# Mutating a minibinder against a DUF1062 domain protein

Target, a DUF1062 domain-containing protein from Erythrobacteraceae: MAKAECECSTLGVFHIVGMGDSEGRDKRIFASLENVINYGEDKWWLYVSRCSACGQDWMIAQEERIHDFYYLRRLSHDEMQKISAQNEWPPDFLSFEEVIKLGPDNSHVATFFDANDLTDTIKELMEARAEITASEVAYLFCLSEREAKRLMDRARRMTWSQLRPFA

Starting minibinder, 79 residues: SMLSFSDLSDEDIDKLIDALEEEIEERAPDLEVTFDEIEEALKYQVDFDPKGAFNIKNPKQVKRIARRALRYLLRKAAQ

A model of the two together, with the target as the first chain:
């Protein structure tokens, strides 16, 4: 064939795929993708990949802390030029809170969590948005309000050195 | 350069196996898996790293790899 094959035409504008998929769907989708731009340390989850087969650019949020999903958003040529030339990114994935929210919004949620990752992330969200409520935390992480309140209290008590002893 | 599973030392592989066995004991103690199934699950999670961010020296990342490997094993067992 003149061109390598890829999955890009089947994904639509927005696609969700689980990390470590037992049927290999993440591997198949990413097989032709090359990472071309990272947002940077501030938004560690956010990057752009380009398909080597068809040339399609994708803005990707790699939510590897809570629900373990890749979120892929198709970029137009104009959007890609704004990213690469002006560091001007579409708003879709700029807030980690909104990236976490994509999981429950699409019924794509984890069945179990690492306790330190939950507390770490909740503390980050509380520092970023002081008015965040237990109801909102419960929704984002698929918890009861009581469990969300408990974890928020834990996040207030724990220091960053306790949550991130390896750095 | 990207770390691959086949590039890991025996010590680093043992670290991953220990982490996965810990996850199994905590979350799925009745799960029965062979060594080959454990290796396959871990190899998948280590080798497929599109961001290139995995660091075997970071205990949180080791635990995340183990968590994803356990999910992989549980989904396989349910098929």
């Amino acid at each position: 064939m003149a061109k390598a094959e890829c999955e890009c035409s089947t994904l639509g504008v927005f696609h969700i795929v689980g990390m470590g998929d037992s049927e290999g769907r993440d591997k198949r989708i990413f097989a032709s993708l090359e990472n071309v731009i990272n947002y940077g340390e501030d938004k560690w989850w956010l990057y752009v990949s380009r398909c080597s087969a068809c040339g399609q650019d994708w803005m990707i949020a790699q939510e590897e802390r809570i629900h373990d999903f890749y979120y892929l958003r198709r970029l137009s040529h104009d959007e890609m030029q704004k990213i690469s030339a002006q560091n001007e990114w579409p708003p879709d994935f700029l807030s980690f809170e909104e990236v976490i929210k994509l999981g429950p919004d699409n019924s794509h949620v984890a069945t179990f969590f690492d306790a330190n990752d939950l507390t770490d992330t909740i503390k980050e969200l509380m520092e970023a948005r002081a008015e965040i409520t237990a109801s909102e935390v419960a929704y984002l992480f698929c918890l009861s309000e009581r469990e969300a309140k408990r974890l928020m209290d834990r996040a207030r008590r724990m220091t960053w050195s306790q949550l991130r002893p390896f750095a | 350069s990207m770390l691959s599973f086949s590039d890991l030392s025996d010590e680093d592989i043992d670290k991953l196996i220990d982490a996965l066995e810990e996850e199994i004991e905590e979350r799925a103690p009745d799960l029965e898996v062979t060594f080959d199934e454990i290796e396959e699950a871990l190899k998948y999670q280590v080798d497929f790293d599109p961001k290139g961010a995995f660091n075997i020296k970071n205990p949180k990342q080791v635990k995340r790899i183990a968590r994803r490997a356990l999910r992989y094993l549980l989904r396989k067992a349910a098929q």

The target's site combines aromatic residues (Phe30, Tyr47, Tyr70, Phe112), acidic ones (Glu64, Asp68, Asp114, Asp117, Asp120) and a stretch from Met19 to Lys27. The binder meets it mainly with helix 2, the following loop and helix 3.

Every structure and binding outcome here comes from computation, not experiment. Each mutant is built on and compared with the baseline, the best design so far. Mutated positions always belong to the binder.

## Phe48Asn + Asn58Asp + Tyr72Arg

Q: Loop residue Phe48 rests against target Asp26, Lys27, Phe30 and Tyr70. Tyr72 in helix 3 touches target Asp21 and Ser22, while Asn58 has no regular partner. Is predicted binding better after these mutations?

A: Not better; it is about unchanged, so the baseline stays. Asn48 keeps only target Lys27, Arg72 grazes Gly20 and Asp58 stays free. New contacts from binder Arg71 and Leu74 may offset the losses.

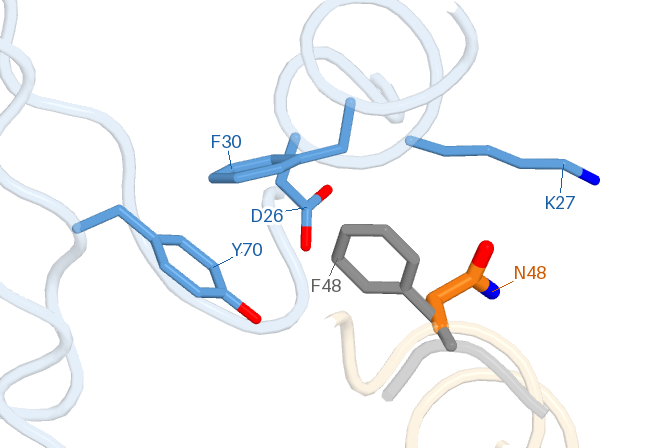
Phe48Asn, with the old side chain in gray, the new in orange, and target Asp26, Lys27, Phe30 and Tyr70 in blue. In every panel, a dashed line is a polar contact in that particular model; some don't hold up in repeat predictions, and the text doesn't count them.

## Phe48Tyr + Arg67His

Q: Phe48 covers the target's Phe30 patch. Arg67 in helix 3 forms salt bridges with target Asp68 and Asp117, hydrogen-bonds to Glu64's backbone and touches Phe112. Do these mutations weaken predicted binding?

A: Yes, they do. Tyr48 loses target Asp26 and Phe30. His67 touches target Phe112 and Asp114 but forms neither salt bridge, probably because histidine is shorter and mostly uncharged.

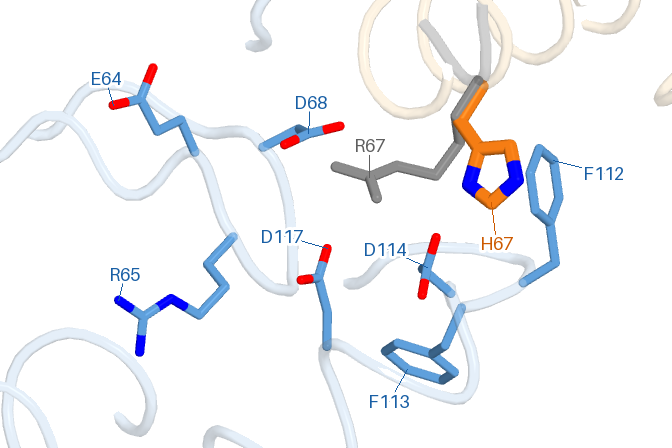
Arg67His with target Glu64, Asp68, Phe112, Asp114 and Asp117.

## Ser4Lys + Lys51Met + Arg75Lys

Q: Loop residue Lys51 lies against target Tyr47 and Gln62 and hydrogen-bonds to Trp44's backbone. Arg75 skims target Met19 through Ser22, and Ser4 is unengaged. Should these mutations go forward?

A: Yes; they are predicted to boost binding, and this mutant becomes the baseline. Met51 nestles against target Trp44, Tyr47 and Gln62, while neither new lysine finds a partner. An uncharged, flexible chain plausibly suits these aromatic neighbors, though no mutation is tested alone.

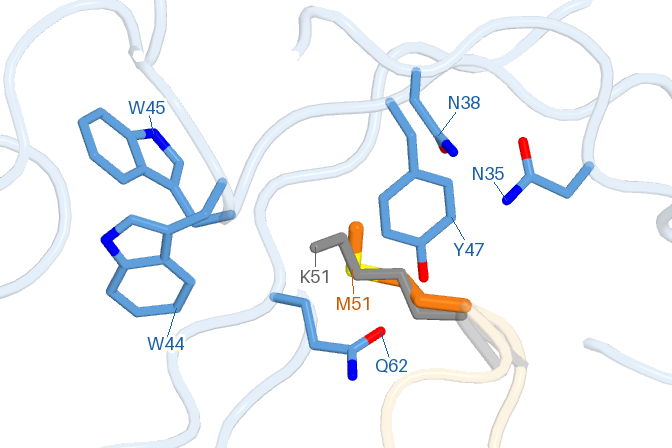
Lys51Met with target Trp44, Tyr47 and Gln62.

## Met51Asp + Tyr72Ile + Gln79Arg

Q: Met51 sits against target Trp44, Tyr47 and Gln62. In this baseline, Tyr72 and terminal Gln79 have no lasting contacts. How is this mutant predicted to bind?

A: More weakly than the baseline. Asp51 gains a backbone hydrogen bond to target Asn35 but loses Trp44 and brings negative charge near Glu64, a likely repulsion. Ile72 only brushes target Gly20, and Arg79 stays free.

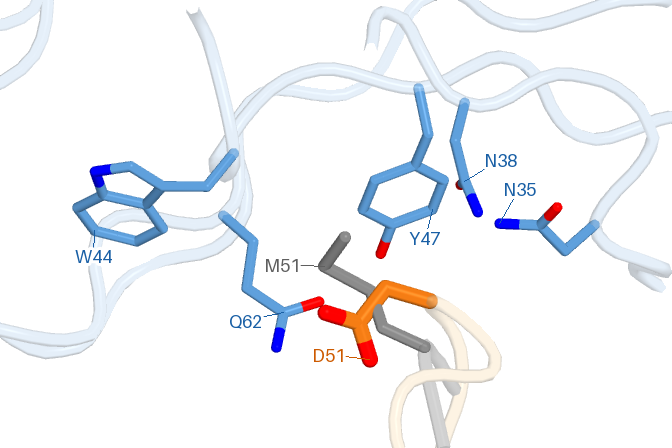
Met51Asp with target Asn35, Trp44, Tyr47 and Gln62.

## Gln45Thr + Pro50Tyr + Lys60Gly

Q: Loop residue Pro50 leans on target Phe30 and Tyr70. Lys60 in helix 3 just reaches target Leu163 and Arg164, and Gln45 in helix 2 is unengaged. Do these mutations improve predicted binding?

A: No, it stays about the same, and the baseline stands. Tyr50 keeps both aromatic partners, suggesting that another ring can serve here. Thr45 and Gly60 contact nothing steadily. The binder repositions, and its Phe48 loses target Asp26 and Phe30.

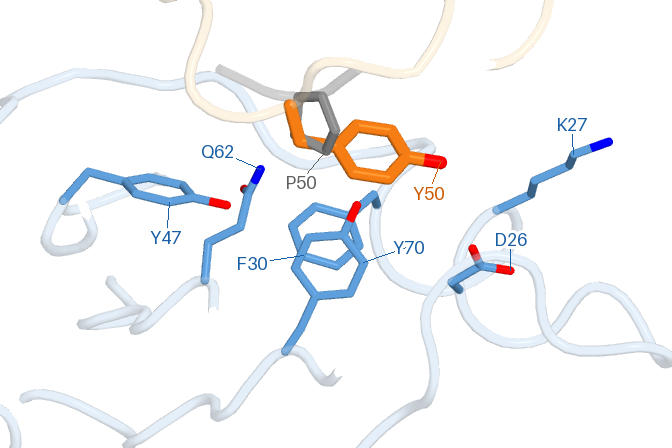
Pro50Tyr with target Phe30 and Tyr70.

## Gln45Val + Phe48Arg + Tyr72Arg

Q: Phe48 now touches target Asp26, Lys27 and Phe30, while Gln45 and Tyr72 lack regular partners. Do these mutations reduce predicted affinity?

A: Yes, sharply. Arg48 makes only glancing contacts, Arg72 grazes target Gly20, and Val45 stays free. The binder moves, and its Tyr44 loses target Lys27. A positive charge at position 48 probably sits poorly beside that lysine.

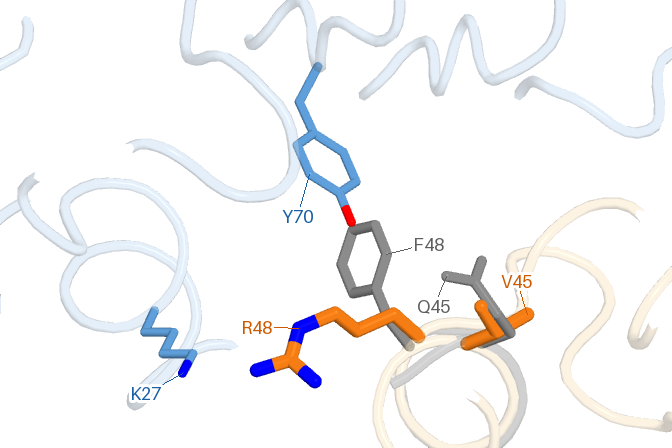
Phe48Arg and Gln45Val with target Lys27 and Tyr70, the old binder overlaid on the new pose.

## Phe48Asn + Met51Glu

Q: In the loop, Phe48 meets target Asp26, Lys27 and Phe30, and Met51 meets Trp44, Tyr47 and Gln62. Is predicted binding better after both are replaced?

A: No, it is far worse, and the complex cannot be modelled reliably. Asn48 appeared earlier in a mutant that held level, so suspicion falls on an acid near target Glu64, or on losing both hydrophobic side chains together.

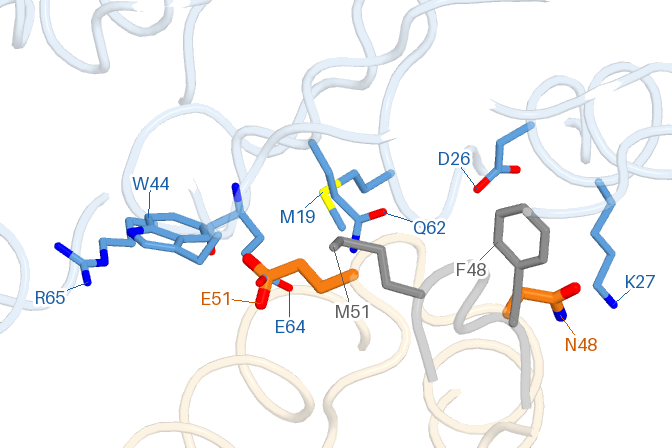
Met51Glu and Phe48Asn with target Lys27, Trp44, Gln62 and Glu64, the mutant overlaid on the baseline's pose.

## Gln45Met + Pro50Val + Arg71His

Q: Arg71 in helix 3 forms a salt bridge with target Asp68, Pro50 touches target Phe30 and Tyr70, and Gln45 is unengaged. Do these mutations weaken predicted binding?

A: Yes, greatly. No dependable binding arrangement emerges, so new contacts are unknown. Losing the salt bridge or proline's hold on the loop's shape could each contribute.

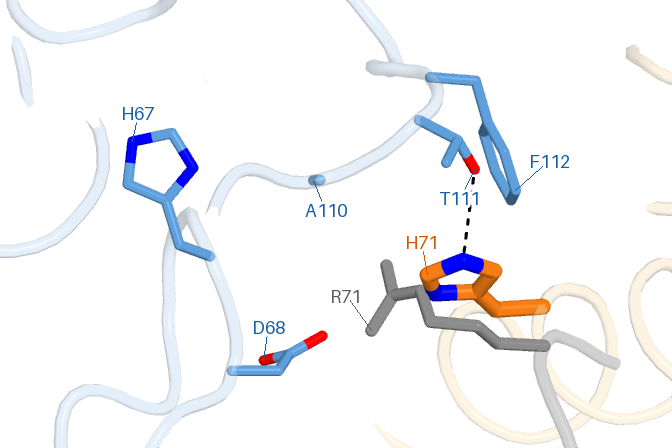
Arg71His with target His67, Asp68 and Phe112.

## Gln45Phe + Tyr72Lys

Q: Neither Gln45 in helix 2 nor Tyr72 in helix 3 holds a steady contact in this baseline. Should these mutations go forward?

A: Yes; they are predicted to strengthen binding, making this the new baseline. Phe45 settles onto target Met19 and Gly20, while Lys72 merely brushes Gly20 and Asp21. Binder Lys60, Lys63 and Arg67 also gain contacts. The ring's added hydrophobic surface is the likelier cause, though the mutations are not separated.

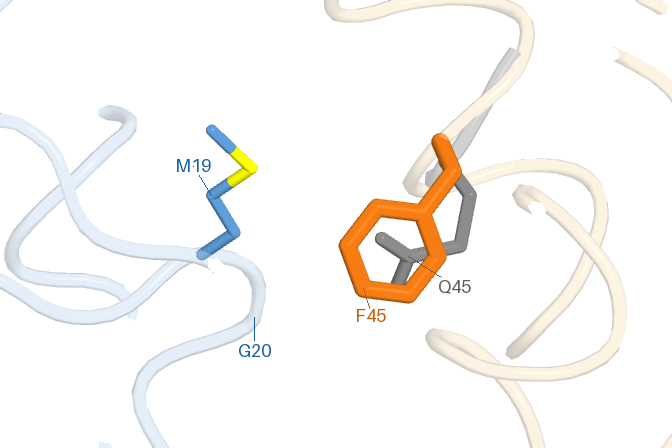
Gln45Phe with target Met19 and Gly20.

## Arg27Lys + Met51Ile

Q: Arg27 in helix 1 touches target Phe112 and hydrogen-bonds to Phe113's backbone. Met51 now contacts target Tyr47 and Gln62. How is this mutant predicted to bind?

A: Much as the baseline does, so neither mutation is kept. Ile51 retains both partners, consistent with this spot accepting different hydrophobic chains. Binder Lys27 moves to target Asp114, and gains and losses elsewhere seem to balance.

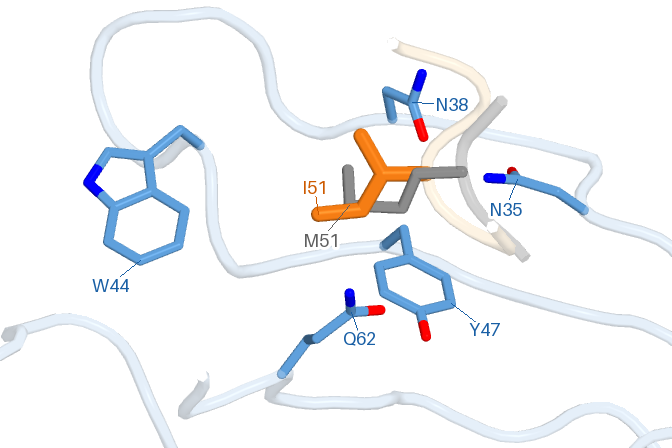
Met51Ile with target Tyr47 and Gln62.

## Tyr44Phe + Leu70Arg

Q: Tyr44 in helix 2 lies against target Gly20, Asp26 and Lys27, hydrogen-bonding to Asp26. Leu70 in helix 3 touches target Phe112. Do these mutations improve predicted binding?

A: No, it gets worse. Phe44, lacking the hydroxyl, keeps only target Lys27. Arg70 trades Phe112 for salt bridges with target Asp114 and Asp117, and the binder shifts. The new charge pairs apparently cannot replace the lost hydrogen bond and packing.

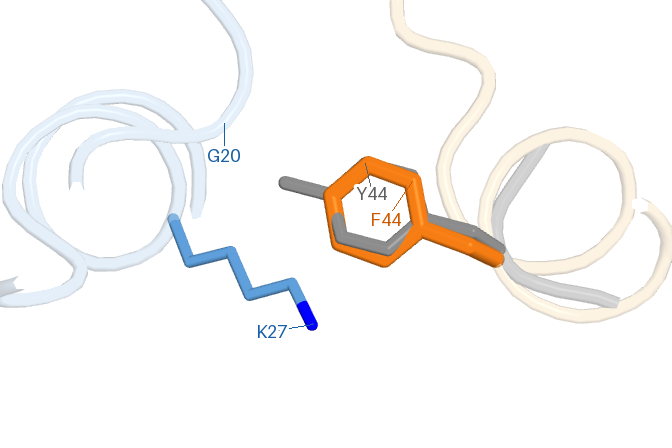
Tyr44Phe with target Gly20 and Lys27, the old binder overlaid on the new pose.

## Phe45Leu + Pro50Tyr + Arg67Glu

Q: Phe45 covers target Met19 and Gly20, Pro50 meets Phe30 and Tyr70, and Arg67 engages Glu64, Asp68, Phe112 and Asp117. Do these mutations reduce predicted affinity?

A: Yes, by a wide margin. The binder is displaced, and Leu45 and Glu67 lose their contacts. Tyr50 again keeps both partners, so a likelier cause is reversing the charge at position 67 amid target acids, perhaps compounded by losing the Phe45 ring.

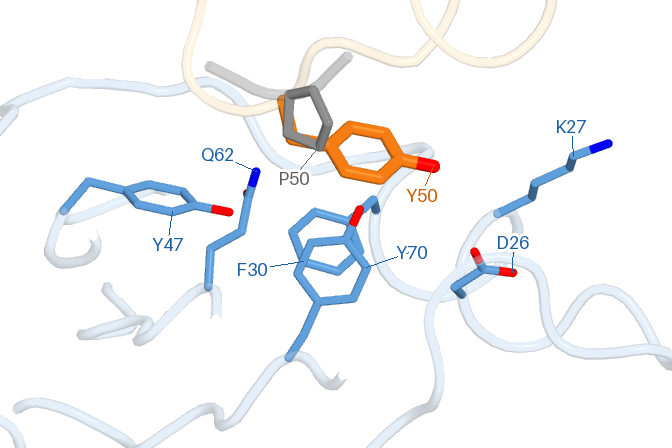
Pro50Tyr with target Phe30, Tyr47 and Tyr70.

## Tyr44Asp + Phe48Ala + Arg64His

Q: Tyr44 and Phe48 share target Asp26 and Lys27. Arg64 in helix 3 pairs with target Asp117, close to the like-charged Arg65. Is predicted binding better after these mutations?

A: No, it is much worse, with no trustworthy placement of the binder. Removing two rings and a positive charge probably strips away too much, and Asp44 could repel target Asp26.

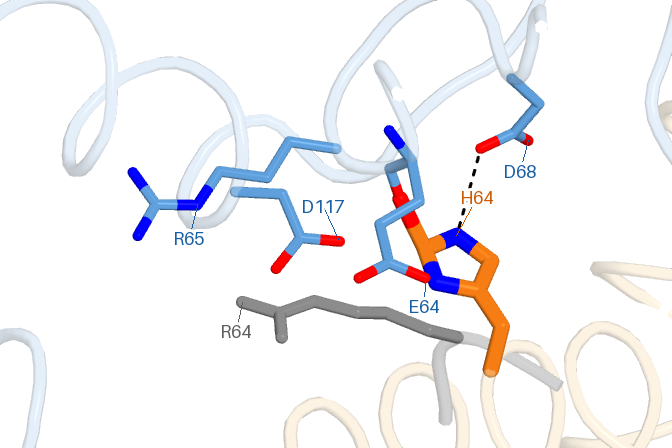
Arg64His with target Glu64, Arg65, Asp68 and Asp117.

## Tyr44Ser + Pro59Phe + Arg68Val

Q: Tyr44 hydrogen-bonds to target Asp26. In helix 3, Pro59 touches target Phe166, and Arg68 touches Met19 and forms salt bridges with Glu64 and Asp68. Do these mutations weaken predicted binding?

A: Yes, severely. The binder sits differently, Ser44 and Phe59 have no regular partners, and Val68 only rests against target Glu64. Serine is probably too short to stand in for tyrosine, and valine cannot form salt bridges.

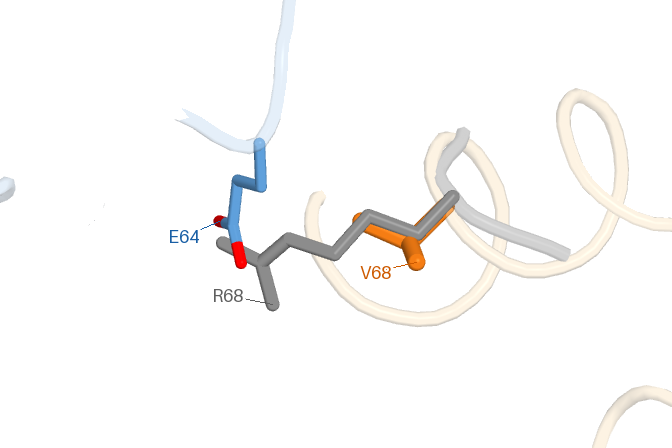
Arg68Val with target Glu64, the old binder overlaid on the new pose.

## Phe48Arg + Met51Lys

Q: Phe48 touches target Asp26, Lys27, Phe30 and Tyr70, and Met51 touches Tyr47 and Gln62. Should these mutations go forward?

A: No; they are predicted to undermine binding badly. Lys51 keeps both partners, hydrogen-bonds to target Trp44's backbone and pairs with Glu64. Arg48 retains only the like-charged target Lys27, making it the stronger suspect, as in the earlier Arg48 mutant.

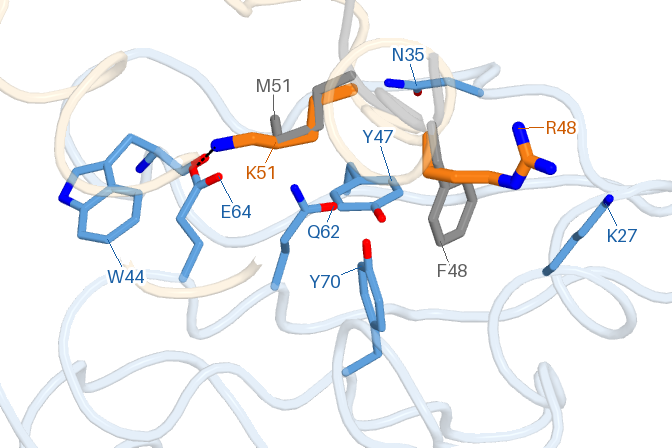
Met51Lys and Phe48Arg with target Lys27, Trp44, Tyr47, Gln62 and Glu64.

## Pro50Glu + Pro59Tyr

Q: Pro50 rests on target Phe30 and Tyr70, and Pro59 on target Phe166. How is this mutant predicted to bind?

A: Far more weakly than the baseline. Tyr59 keeps target Phe166, but Glu50 loses both aromatic partners, the binder moves, and its Lys60 and Lys63 shed contacts. A carboxylate likely suits the aromatic patch poorly, and removing prolines may alter the backbone.

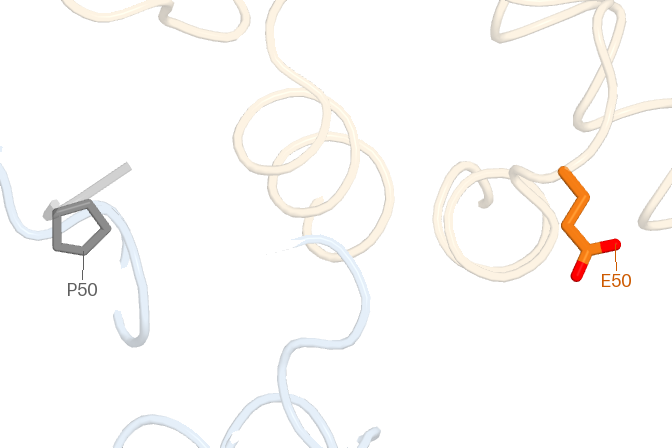
Pro50Glu, the old binder overlaid on the new pose, with no target residue near enough to draw.

## Tyr44Glu + Arg68Ala

Q: Tyr44 engages target Gly20, Asp26 and Lys27, while Arg68 engages Met19, Glu64 and Asp68. Do these mutations improve predicted binding?

A: No, it falls steeply. Glu44 forms a salt bridge with target Lys27, but Ala68 loses contact and the binder is reoriented. The new charge pair seems a poor exchange for tyrosine's ring and arginine's acidic partners.

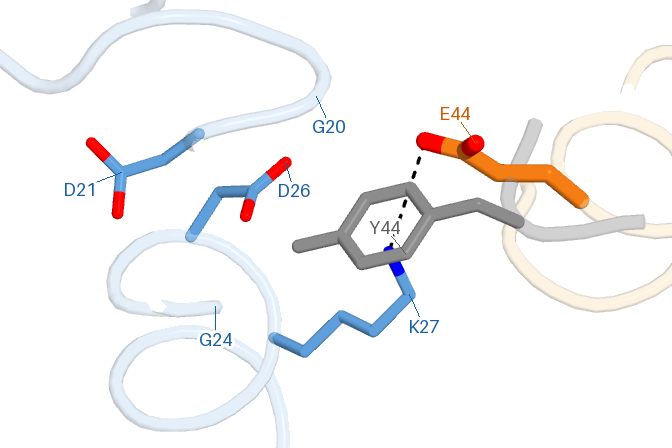
Tyr44Glu with target Gly20, Asp26 and Lys27.

## The best design

The best design carries Ser4Lys + Gln45Phe + Lys51Met + Tyr72Lys + Arg75Lys. It is predicted to bind far better than the start, with a confidently modelled interface.

Final sequence: SMLKFSDLSDEDIDKLIDALEEEIEERAPDLEVTFDEIEEALKYFVDFDPMGAFNIKNPKQVKRIARRALRKLLKKAAQ

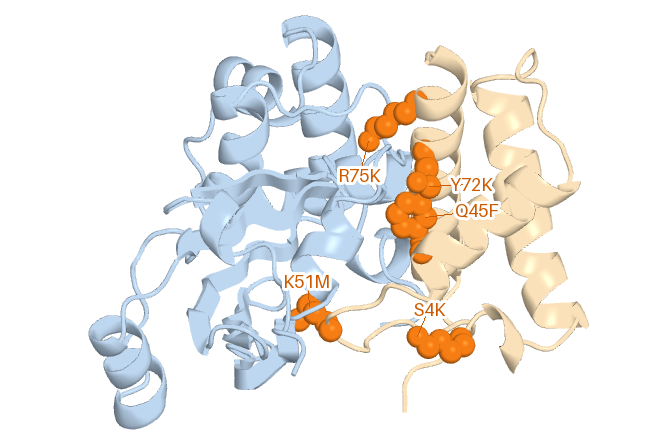
The final complex, with the target pale blue, the binder pale orange and side chains that differ from the start as orange spheres.

## What this target wants

Because mutations came in groups, individual preferences are inferences. In helix 2 and the loop, the predictions favor rings and hydrophobic chains: Tyr44 with its hydroxyl on target Asp26, Phe45 over target Met19 and Gly20, and methionine or isoleucine at 51 beside target Tyr47. Phe48 and Pro50 cover target Phe30 and Tyr70, although Asn48 and Tyr50 are each tolerated in one combination.

Along helix 3, the predictions favor long, positive side chains, particularly Arg67, Arg68 and Arg71 around target Asp68, supported by Lys60, Lys63 and Arg64 facing other target acids. Binder Arg27, Leu70 and Leu74 help cover target Phe112.

The predictions disfavor replacing Tyr44, placing arginine at 48, putting acids at 50, 51 or 67, and shortening the helix 3 arginines. New salt bridges that come at the cost of existing packing bring no predicted gain here.